The binder covers a mostly helical patch on the GntR C-terminal domain-containing protein from an unclassified Pseudomonas, where nonpolar side chains lie among arginines, glutamines and glutamates. The 71-residue minibinder meets this surface mainly with its third helix and the preceding loop. All structures and binding effects described here come from computation, not measurement.

Target sequence: MAAPDLEQTRQILHARRLTEITLVRLACQQPRRQLQPLRELIAQEREAIARDQRGPAIRLSGEFHLQLAEIAGNGPLAQFLGSLVPLTSLAIAQFEGQARNYCSWQEHSKIIDALQEADAEKAETLMNQHLAHLEQRLLGGL

Starting binder: MTKEERYKYALELLEKLGADYERSMKVIELMYKFPPRPGQSYEDYAELFVEVALDYLEYEEEKAKKKKKNN

Backbone model:
Amino acid sequence: MAAPDLEQTRQILHARRLTEITLVRLACQQPRRQLQPLRELIAQEREAIARDQRGPAIRLSGEFHLQLAEIAGNGPLAQFLGSLVPLTSLAIAQFEGQARNYCSWQEHSKIIDALQEADAEKAETLMNQHLAHLEQRLLGGL
Amino acid sequence: MTKEERYKYALELLEKLGADYERSMKVIELMYKFPPRPGQSYEDYAELFVEVALDYLEYEEEKAKKKKKNN
Repeated sequence: MAAPDLEQTRQILHARRLTEITLVRLACQQPRRQLQPLRELIAQEREAIARDQRGPAIRLSGEFHLQLAEIAGNGPLAQFLGSLVPLTSLAIAQFEGQARNYCSWQEHSKIIDALQEADAEKAETLMNQHLAHLEQRLLGGL
Repeated sequence: MTKEERYKYALELLEKLGADYERSMKVIELMYKFPPRPGQSYEDYAELFVEVALDYLEYEEEKAKKKKKNN
């Protein structure tokens, strides 16, 4: 398989956007949704950031999305997202070089708050904005 | 940097991170699939990319071990 070019990266991010908007709505519908694992991932990411451990920080940021997909309870969508998130993390590593974009956990924290409230429309809006910021981060010089 | 210097630099990074041969070759393969941007310092690219790629490979291996143990 050829490496993703910039257009393929855009398509991957669009696929994530469509998938993850659906997943956050499904997660809000789970009456026994366990949000502590998401909070733990944020805590681990913040610790990695404090130690300037860029690899773990990028991976843990991606893991937030995969854990959210588990909470949503749709196995096929979680598996599909599991094929996309690592590609996006590798694209961040490919393109960022010296950049230190450490604000993703703040956006993730707001999404957790919306999940706590079971506010599906707020969760969808926040996830959409988060992924739009990621797209700008990766493709914004185009 | 020459292609040979790039390859040796990547291997040195992987050795410092404790990667075994199999994982090192998998990371090298990923670096060919996700090459640096034109004009980017190879060292800056490689230092971040090797860490991210190796971390994911190790994480996926640990996840697979846990699934087998739970079966």

Each mutant is built on the running best, initially the starting binder, and compared with it.

## Mutant 1

Q: Is Phe49Trp in the binder likely to strengthen binding?

A: No, it probably weakens it greatly. Binder Phe49, on helix 3, rests against target Leu90, Ala93 and Gln94. With tryptophan, no reliable complex emerges, perhaps because the larger double ring does not fit there. The starting binder stays.

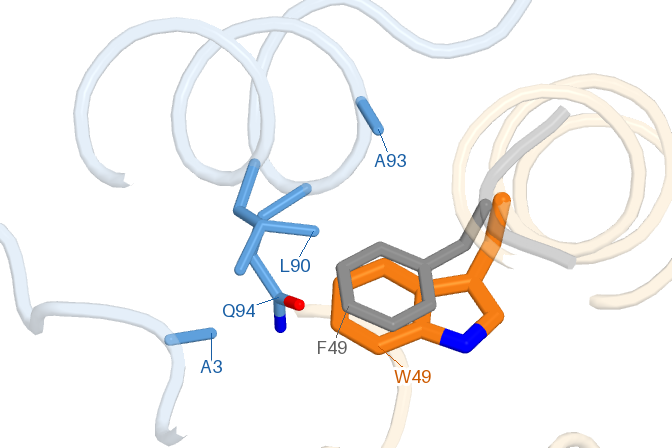
Phe49Trp, with the old side chain gray, the new one orange, and target Ala3, Leu90, Ala93 and Gln94 blue. The close-ups each come from a single predicted structure, whose polar contacts are dashed; only those that persist from model to model count as bonds in the text.

## Mutant 2

Q: How does Lys33Pro+Phe49Met bind compared with the running best?

A: It is predicted to bind far more weakly and is dropped. Binder Lys33, on helix 2, only grazes target Met1 and Ala3. Proline could disturb that helix, while methionine lacks the flat ring of binder Phe49. Either might explain why the binder cannot be placed with confidence.

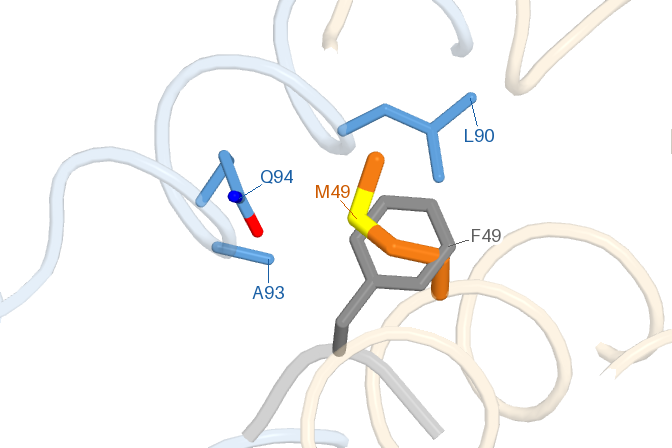
Phe49Met beside target Leu90, Ala93 and Gln94.

## Mutant 3

Q: Say the binder carries Lys33Met+Glu58Gln+Tyr59His+Lys69Leu. Gain, loss, or no real change in binding?

A: A predicted gain, and all four edits carry forward. Binder Met33 settles against target Met1, a nonpolar pairing that lysine hardly makes. On helix 3, binder Tyr59 touches target Arg59 and hydrogen-bonds to target Glu63; histidine both touches and hydrogen-bonds to the arginine. Binder positions 58 and 69 have no lasting target contact before or after. No single edit can take the credit.

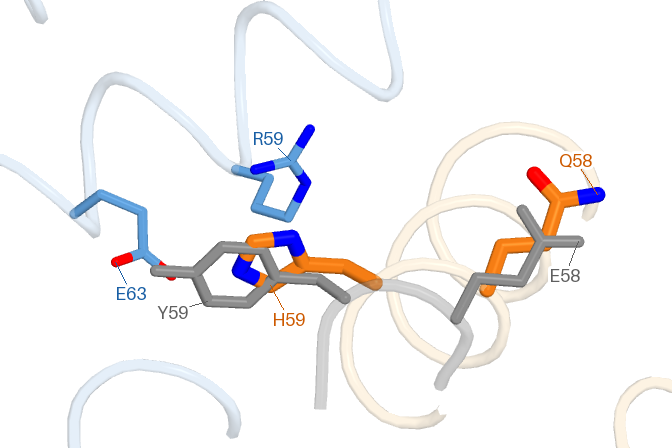
Tyr59His and Glu58Gln with target Arg59 and Glu63.

## Mutant 4

Q: Is Leu48Glu+Asp55Phe likely to strengthen binding?

A: No, it probably weakens it greatly, and neither helix 3 edit is kept. Binder Glu48 forms a salt bridge with target Arg54 but gives up leucine's contacts with target Ile58, Ala93 and Glu96. Binder Phe55 reaches target Leu66 and Pro86, among others, but forfeits aspartate's salt bridge to target Arg59. The binder shifts, losing hydrogen bonds to target Gln94 and Gln98 and bringing its Arg37 near the like charge of target Arg54. The new contacts apparently cannot repay these costs.

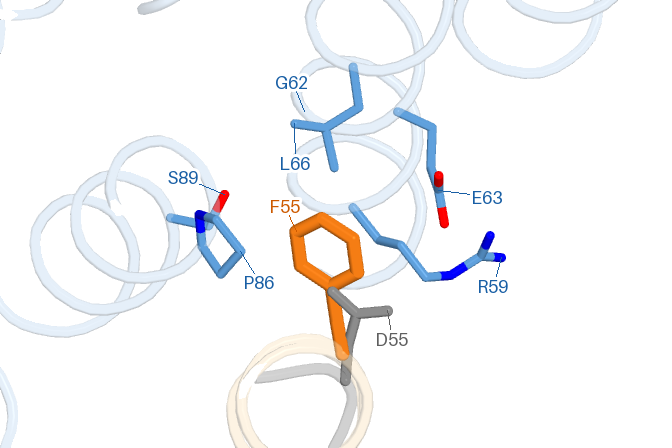
Asp55Phe among target Arg59, Glu63, Leu66, Pro86 and Ser89.

## Mutant 5

Q: How does Phe34Leu+Phe49Ser compare with the running best?

A: It is expected to bind far more weakly and is discarded. Binder Phe34 reaches from the loop to target Ala3, Pro4, Leu90 and Gln94, sharing the last two with binder Phe49. Removing both rings plausibly strips much of the nonpolar cover from that patch, and no dependable binding mode remains.

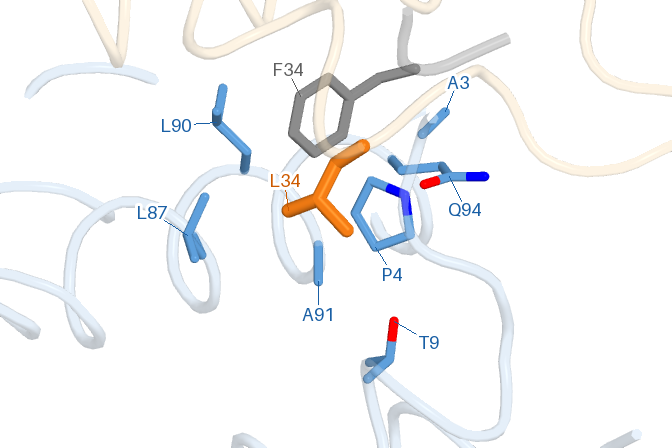
Phe34Leu near target Ala3, Pro4, Leu90 and Gln94.

## Mutant 6

Q: Suppose Arg23Gln+Tyr56Met goes into the binder. Gain, loss, or no real change?

A: A computed gain, so both edits join the running best. On helix 3, binder Met56 keeps tyrosine's contacts with target Arg59, Pro86 and Ser89 and adds target Leu90. Hydrogen bonds disappear between the tyrosine and target Ser89, and between binder Glu47 and target Gln98. A flexible nonpolar chain may suit this spot, although binder position 23, on helix 2 and without steady target contact, could contribute indirectly.

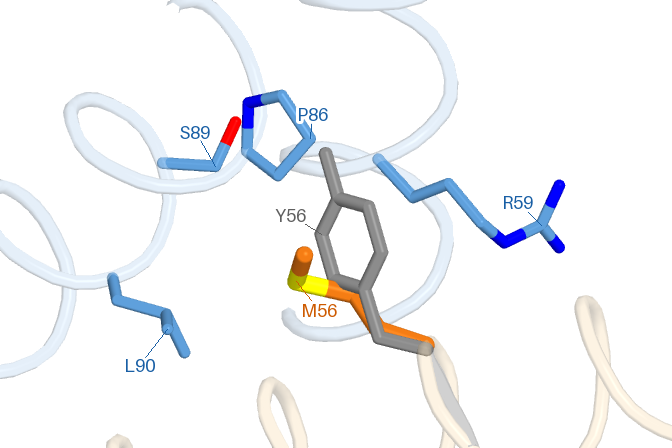
Tyr56Met with target Arg59, Pro86, Ser89 and Leu90.

## Mutant 7

Q: Is Asp55Asn likely to strengthen binding?

A: No, it is probably neutral, and aspartate stays. Asparagine still lies against target Gly55 and Pro56, and replaces the salt bridge to target Arg59 with a hydrogen bond. Nearby, target Glu63 loses a hydrogen bond that binder His59 makes in the running best, and has the like charge of binder Glu60 close by. A small polar group seems sufficient here, even uncharged.

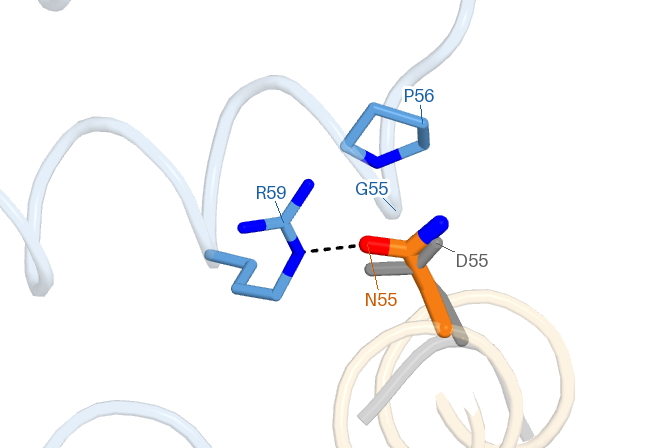
Asp55Asn beside target Gly55, Pro56 and Arg59.

## Mutant 8

Q: How does Leu48Val bind compared with the running best?

A: It is predicted to bind more weakly, so leucine stays. Binder Leu48 spans target Arg54, Ala93, Glu96 and Gly97, whereas valine reaches only Ala93 and Glu96. Binder Asp44 also loses its hydrogen bond to target Gln98. Valine appears too short to bridge this part of the site.

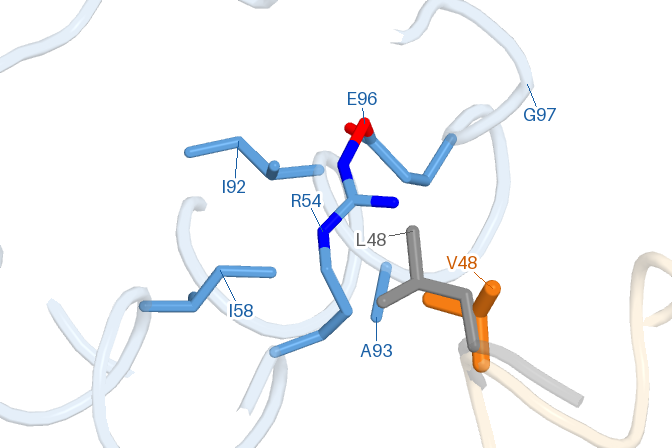
Leu48Val among target Arg54, Ala93, Glu96 and Gly97.

## Mutant 9

Q: Say the binder receives Arg37Gln+Glu51Gln+Val52Phe+Asp55Ala. Gain, loss, or no real change?

A: A large predicted loss, and nothing is kept. In the running best, binder Arg37 touches target Phe95 and Leu142, binder Glu51 hydrogen-bonds to the backbone of target Arg54 and Gly55, and binder Val52 nestles against target Gly55, Ile58 and Ala93. Phenylalanine may overfill valine's space, and alanine cannot pair with target Arg59. With four edits and no trustworthy complex, the cause remains open.

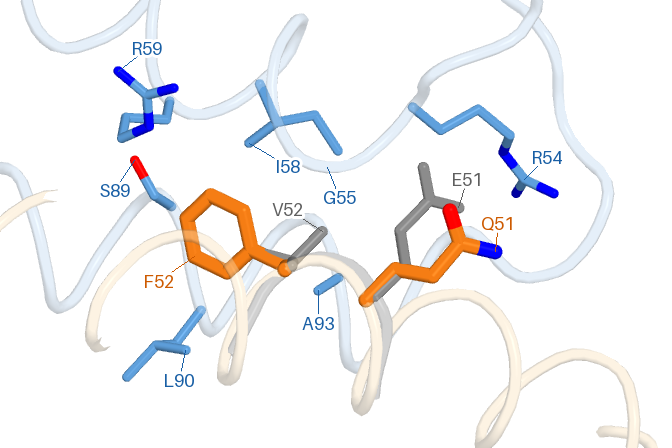
Val52Phe and Glu51Gln with target Arg54, Gly55, Ile58 and Ala93.

## Mutant 10

Q: Is Arg37Pro likely to strengthen binding?

A: Yes, likely, and it carries forward. In the binder's loop, proline lies against target Gln94 and Phe95, where arginine meets target Phe95 and Leu142. Binder Gln40 trades its hydrogen bond to the backbone of target Gln94 for bonds to the backbone of target Phe95 and Gly97. Proline's rigid ring may hold the loop in a shape that matches this helix end.

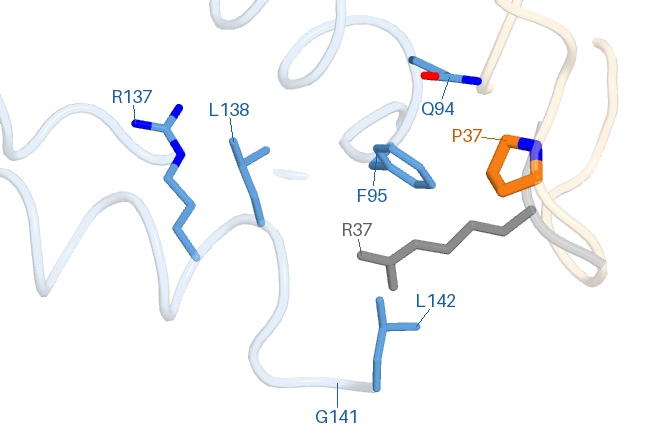
Arg37Pro near target Gln94, Phe95 and Leu142.

## Mutant 11

Q: How does Phe34Glu+Leu48Phe+Phe49Tyr+Met56Glu compare with the running best?

A: Its modelled binding is far weaker, and it is set aside. Binder Glu34 loses the ring's hold on the target, and binder Glu56 hydrogen-bonds to target Ser89 but leaves target Leu90. Binder Phe48 and Tyr49 keep broadly similar neighbours. Despite new polar contacts elsewhere, hydrogen bonds to target Phe95, Gly97 and Gln98 vanish. Swapping the nonpolar partners of target Leu90 for charges is one plausible cost.

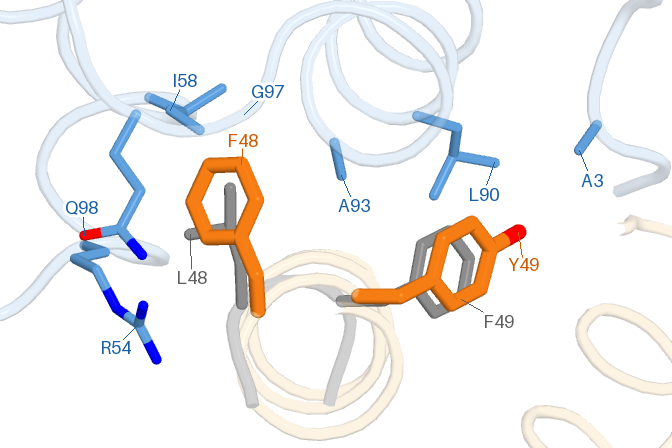
Leu48Phe and Phe49Tyr with target Arg54, Ile58, Leu90 and Ala93.

## Mutant 12

Q: Suppose the binder carries Asp44Phe+Phe49Asn+Glu51Ala+Ala53Thr. Gain, loss, or no real change?

A: A large computed loss, so the running best stands. These helix 3 edits remove the groups that hydrogen-bond to target Gln98, Arg54 and Gly55, along with the ring of binder Phe49. They also enlarge binder Ala53, which just brushes target Leu90. No convincing complex forms, and the effects cannot be separated.

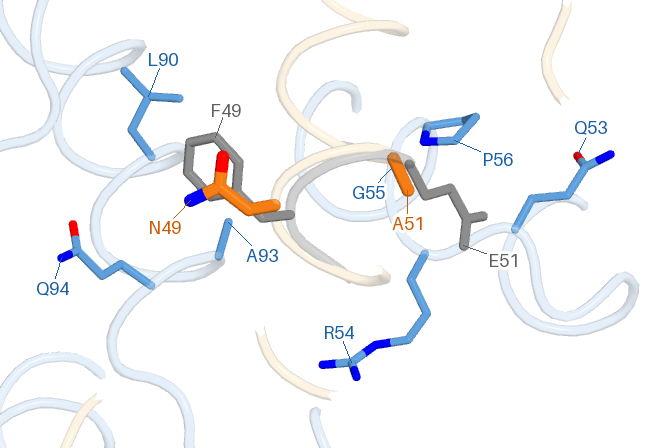
Glu51Ala and Phe49Asn with target Arg54, Gly55, Leu90 and Gln94.

## Mutant 13

Q: Is Asp55Tyr likely to strengthen binding?

A: No, it probably weakens it greatly and is dropped. Binder Asp55 sits against target Gly55 and Pro56 while pairing with target Arg59; with tyrosine, the binder's placement becomes uncertain. Since uncharged asparagine is tolerated, bulk is a likelier problem than the missing charge.

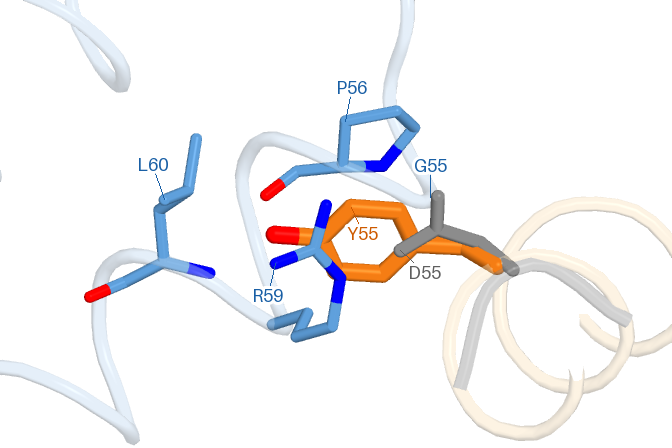
Asp55Tyr beside target Gly55, Pro56, Arg59 and Leu60.

## Mutant 14

Q: How does Leu48Tyr+Glu51Arg+Asp55Thr+His59Tyr bind compared with the running best?

A: It is expected to bind far more weakly and is not kept. Helix 3 loses two acidic groups and gains a positive one facing target Arg54 and Arg59, which could cause repulsion. Larger rings also replace binder Leu48 and His59, the latter a hydrogen-bond partner of target Arg59 and Glu63. There is no reliable structure to distinguish these possibilities.

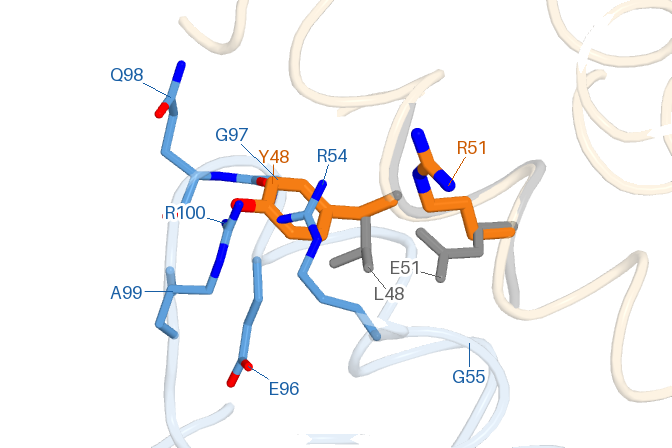
Leu48Tyr and Glu51Arg near target Arg54, Gly55, Glu96 and Gly97.

## Mutant 15

Q: Say Phe34Tyr+Met56Tyr goes into the binder. Gain, loss, or no real change?

A: A predicted loss, leaving the running best unchanged. Binder Tyr34 keeps target Pro4, Leu90 and Gln94 but misses Ala3. Binder Tyr56 regains its hydrogen bond to target Ser89 while giving up methionine's contact with target Leu90. That nonpolar contact may be worth more, though this pair alone cannot show which edit is responsible.

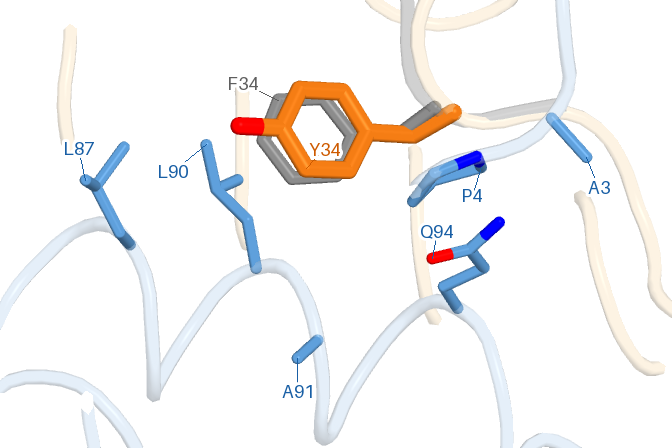
Phe34Tyr with target Ala3, Pro4, Leu90 and Gln94.

## Mutant 16

Q: Is Phe34Met+Glu47Gly+Leu48Ile+Asp55Met likely to strengthen binding?

A: No, it probably weakens it greatly and is discarded. The binder loses its Phe34 ring, the shape of its Leu48 and its salt bridge to target Arg59. Binder Glu47 scarcely meets target Arg54, but glycine there could loosen helix 3. Any of these might account for the lack of a well-defined complex.

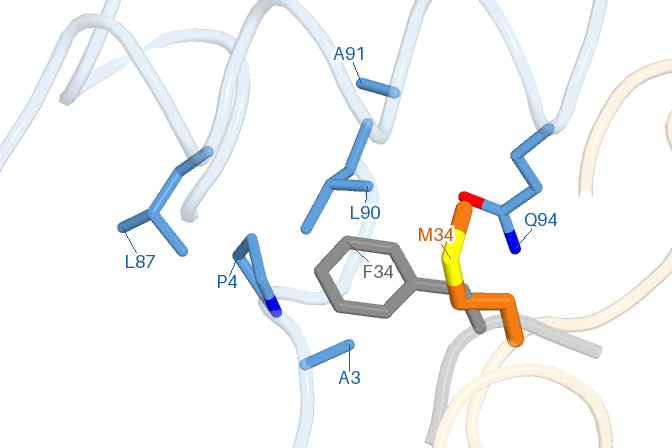
Phe34Met among target Ala3, Pro4, Leu90 and Gln94.

## Mutant 17

Q: How does Phe34Tyr alone compare with the running best?

A: It is predicted to bind about equally well, and phenylalanine stays. Tyrosine preserves the contacts with target Ala3, Pro4, Leu90 and Gln94, so the added hydroxyl seems tolerated. This points to Met56Tyr as the likelier source of the loss in mutant 15.

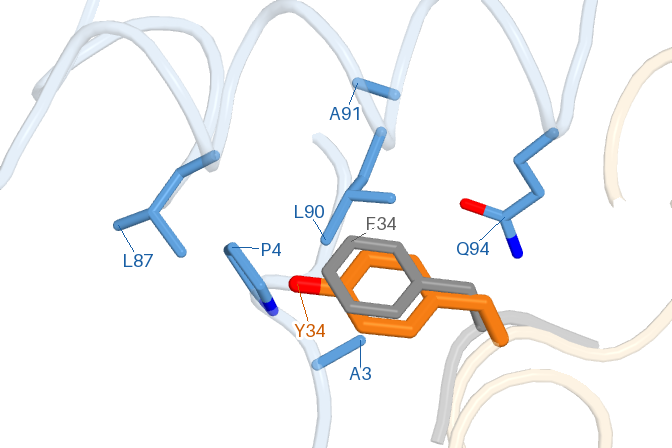
Phe34Tyr beside target Ala3, Pro4, Leu87, Leu90 and Gln94.

## What the target wants

The overall best is mutant 10, predicted to bind far better than the start. It carries Arg23Gln+Lys33Met+Arg37Pro+Tyr56Met+Glu58Gln+Tyr59His+Lys69Leu.

Final binder: MTKEERYKYALELLEKLGADYEQSMKVIELMYMFPPPPGQSYEDYAELFVEVALDMLQHEEEKAKKKKLNN

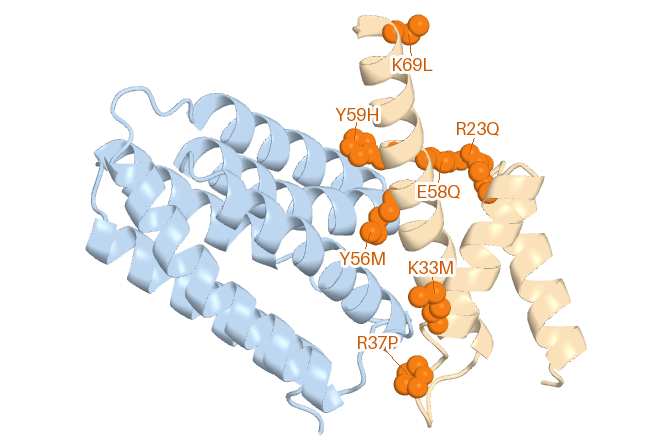
The final complex, with the target pale blue, the binder pale orange and side chains that differ from the start as orange spheres.

The predictions favor nonpolar cover around target Leu90 and Ala93. On the binder, that means phenylalanine at 49, phenylalanine or tyrosine at 34, leucine at 48 and methionine at 56. Binder Val52 completes this surface, though it is never changed alone.

Around that core, they favor proline at binder position 37, with binder Gln40 bonding to the target backbone, and a small polar residue, aspartate or asparagine, at binder position 55 facing target Arg59. Binder Asp44, Glu51 and His59 supply further hydrogen bonds, and binder Met33 meets target Met1, but their individual worth is untested.

The predictions argue against shortening binder Leu48, putting a bulky ring at binder position 55, or replacing binder Phe49, even with tryptophan. Less certainly, because the evidence comes from combined edits, they also disfavor charged side chains beside target Leu90 and positive charge facing the target's arginines.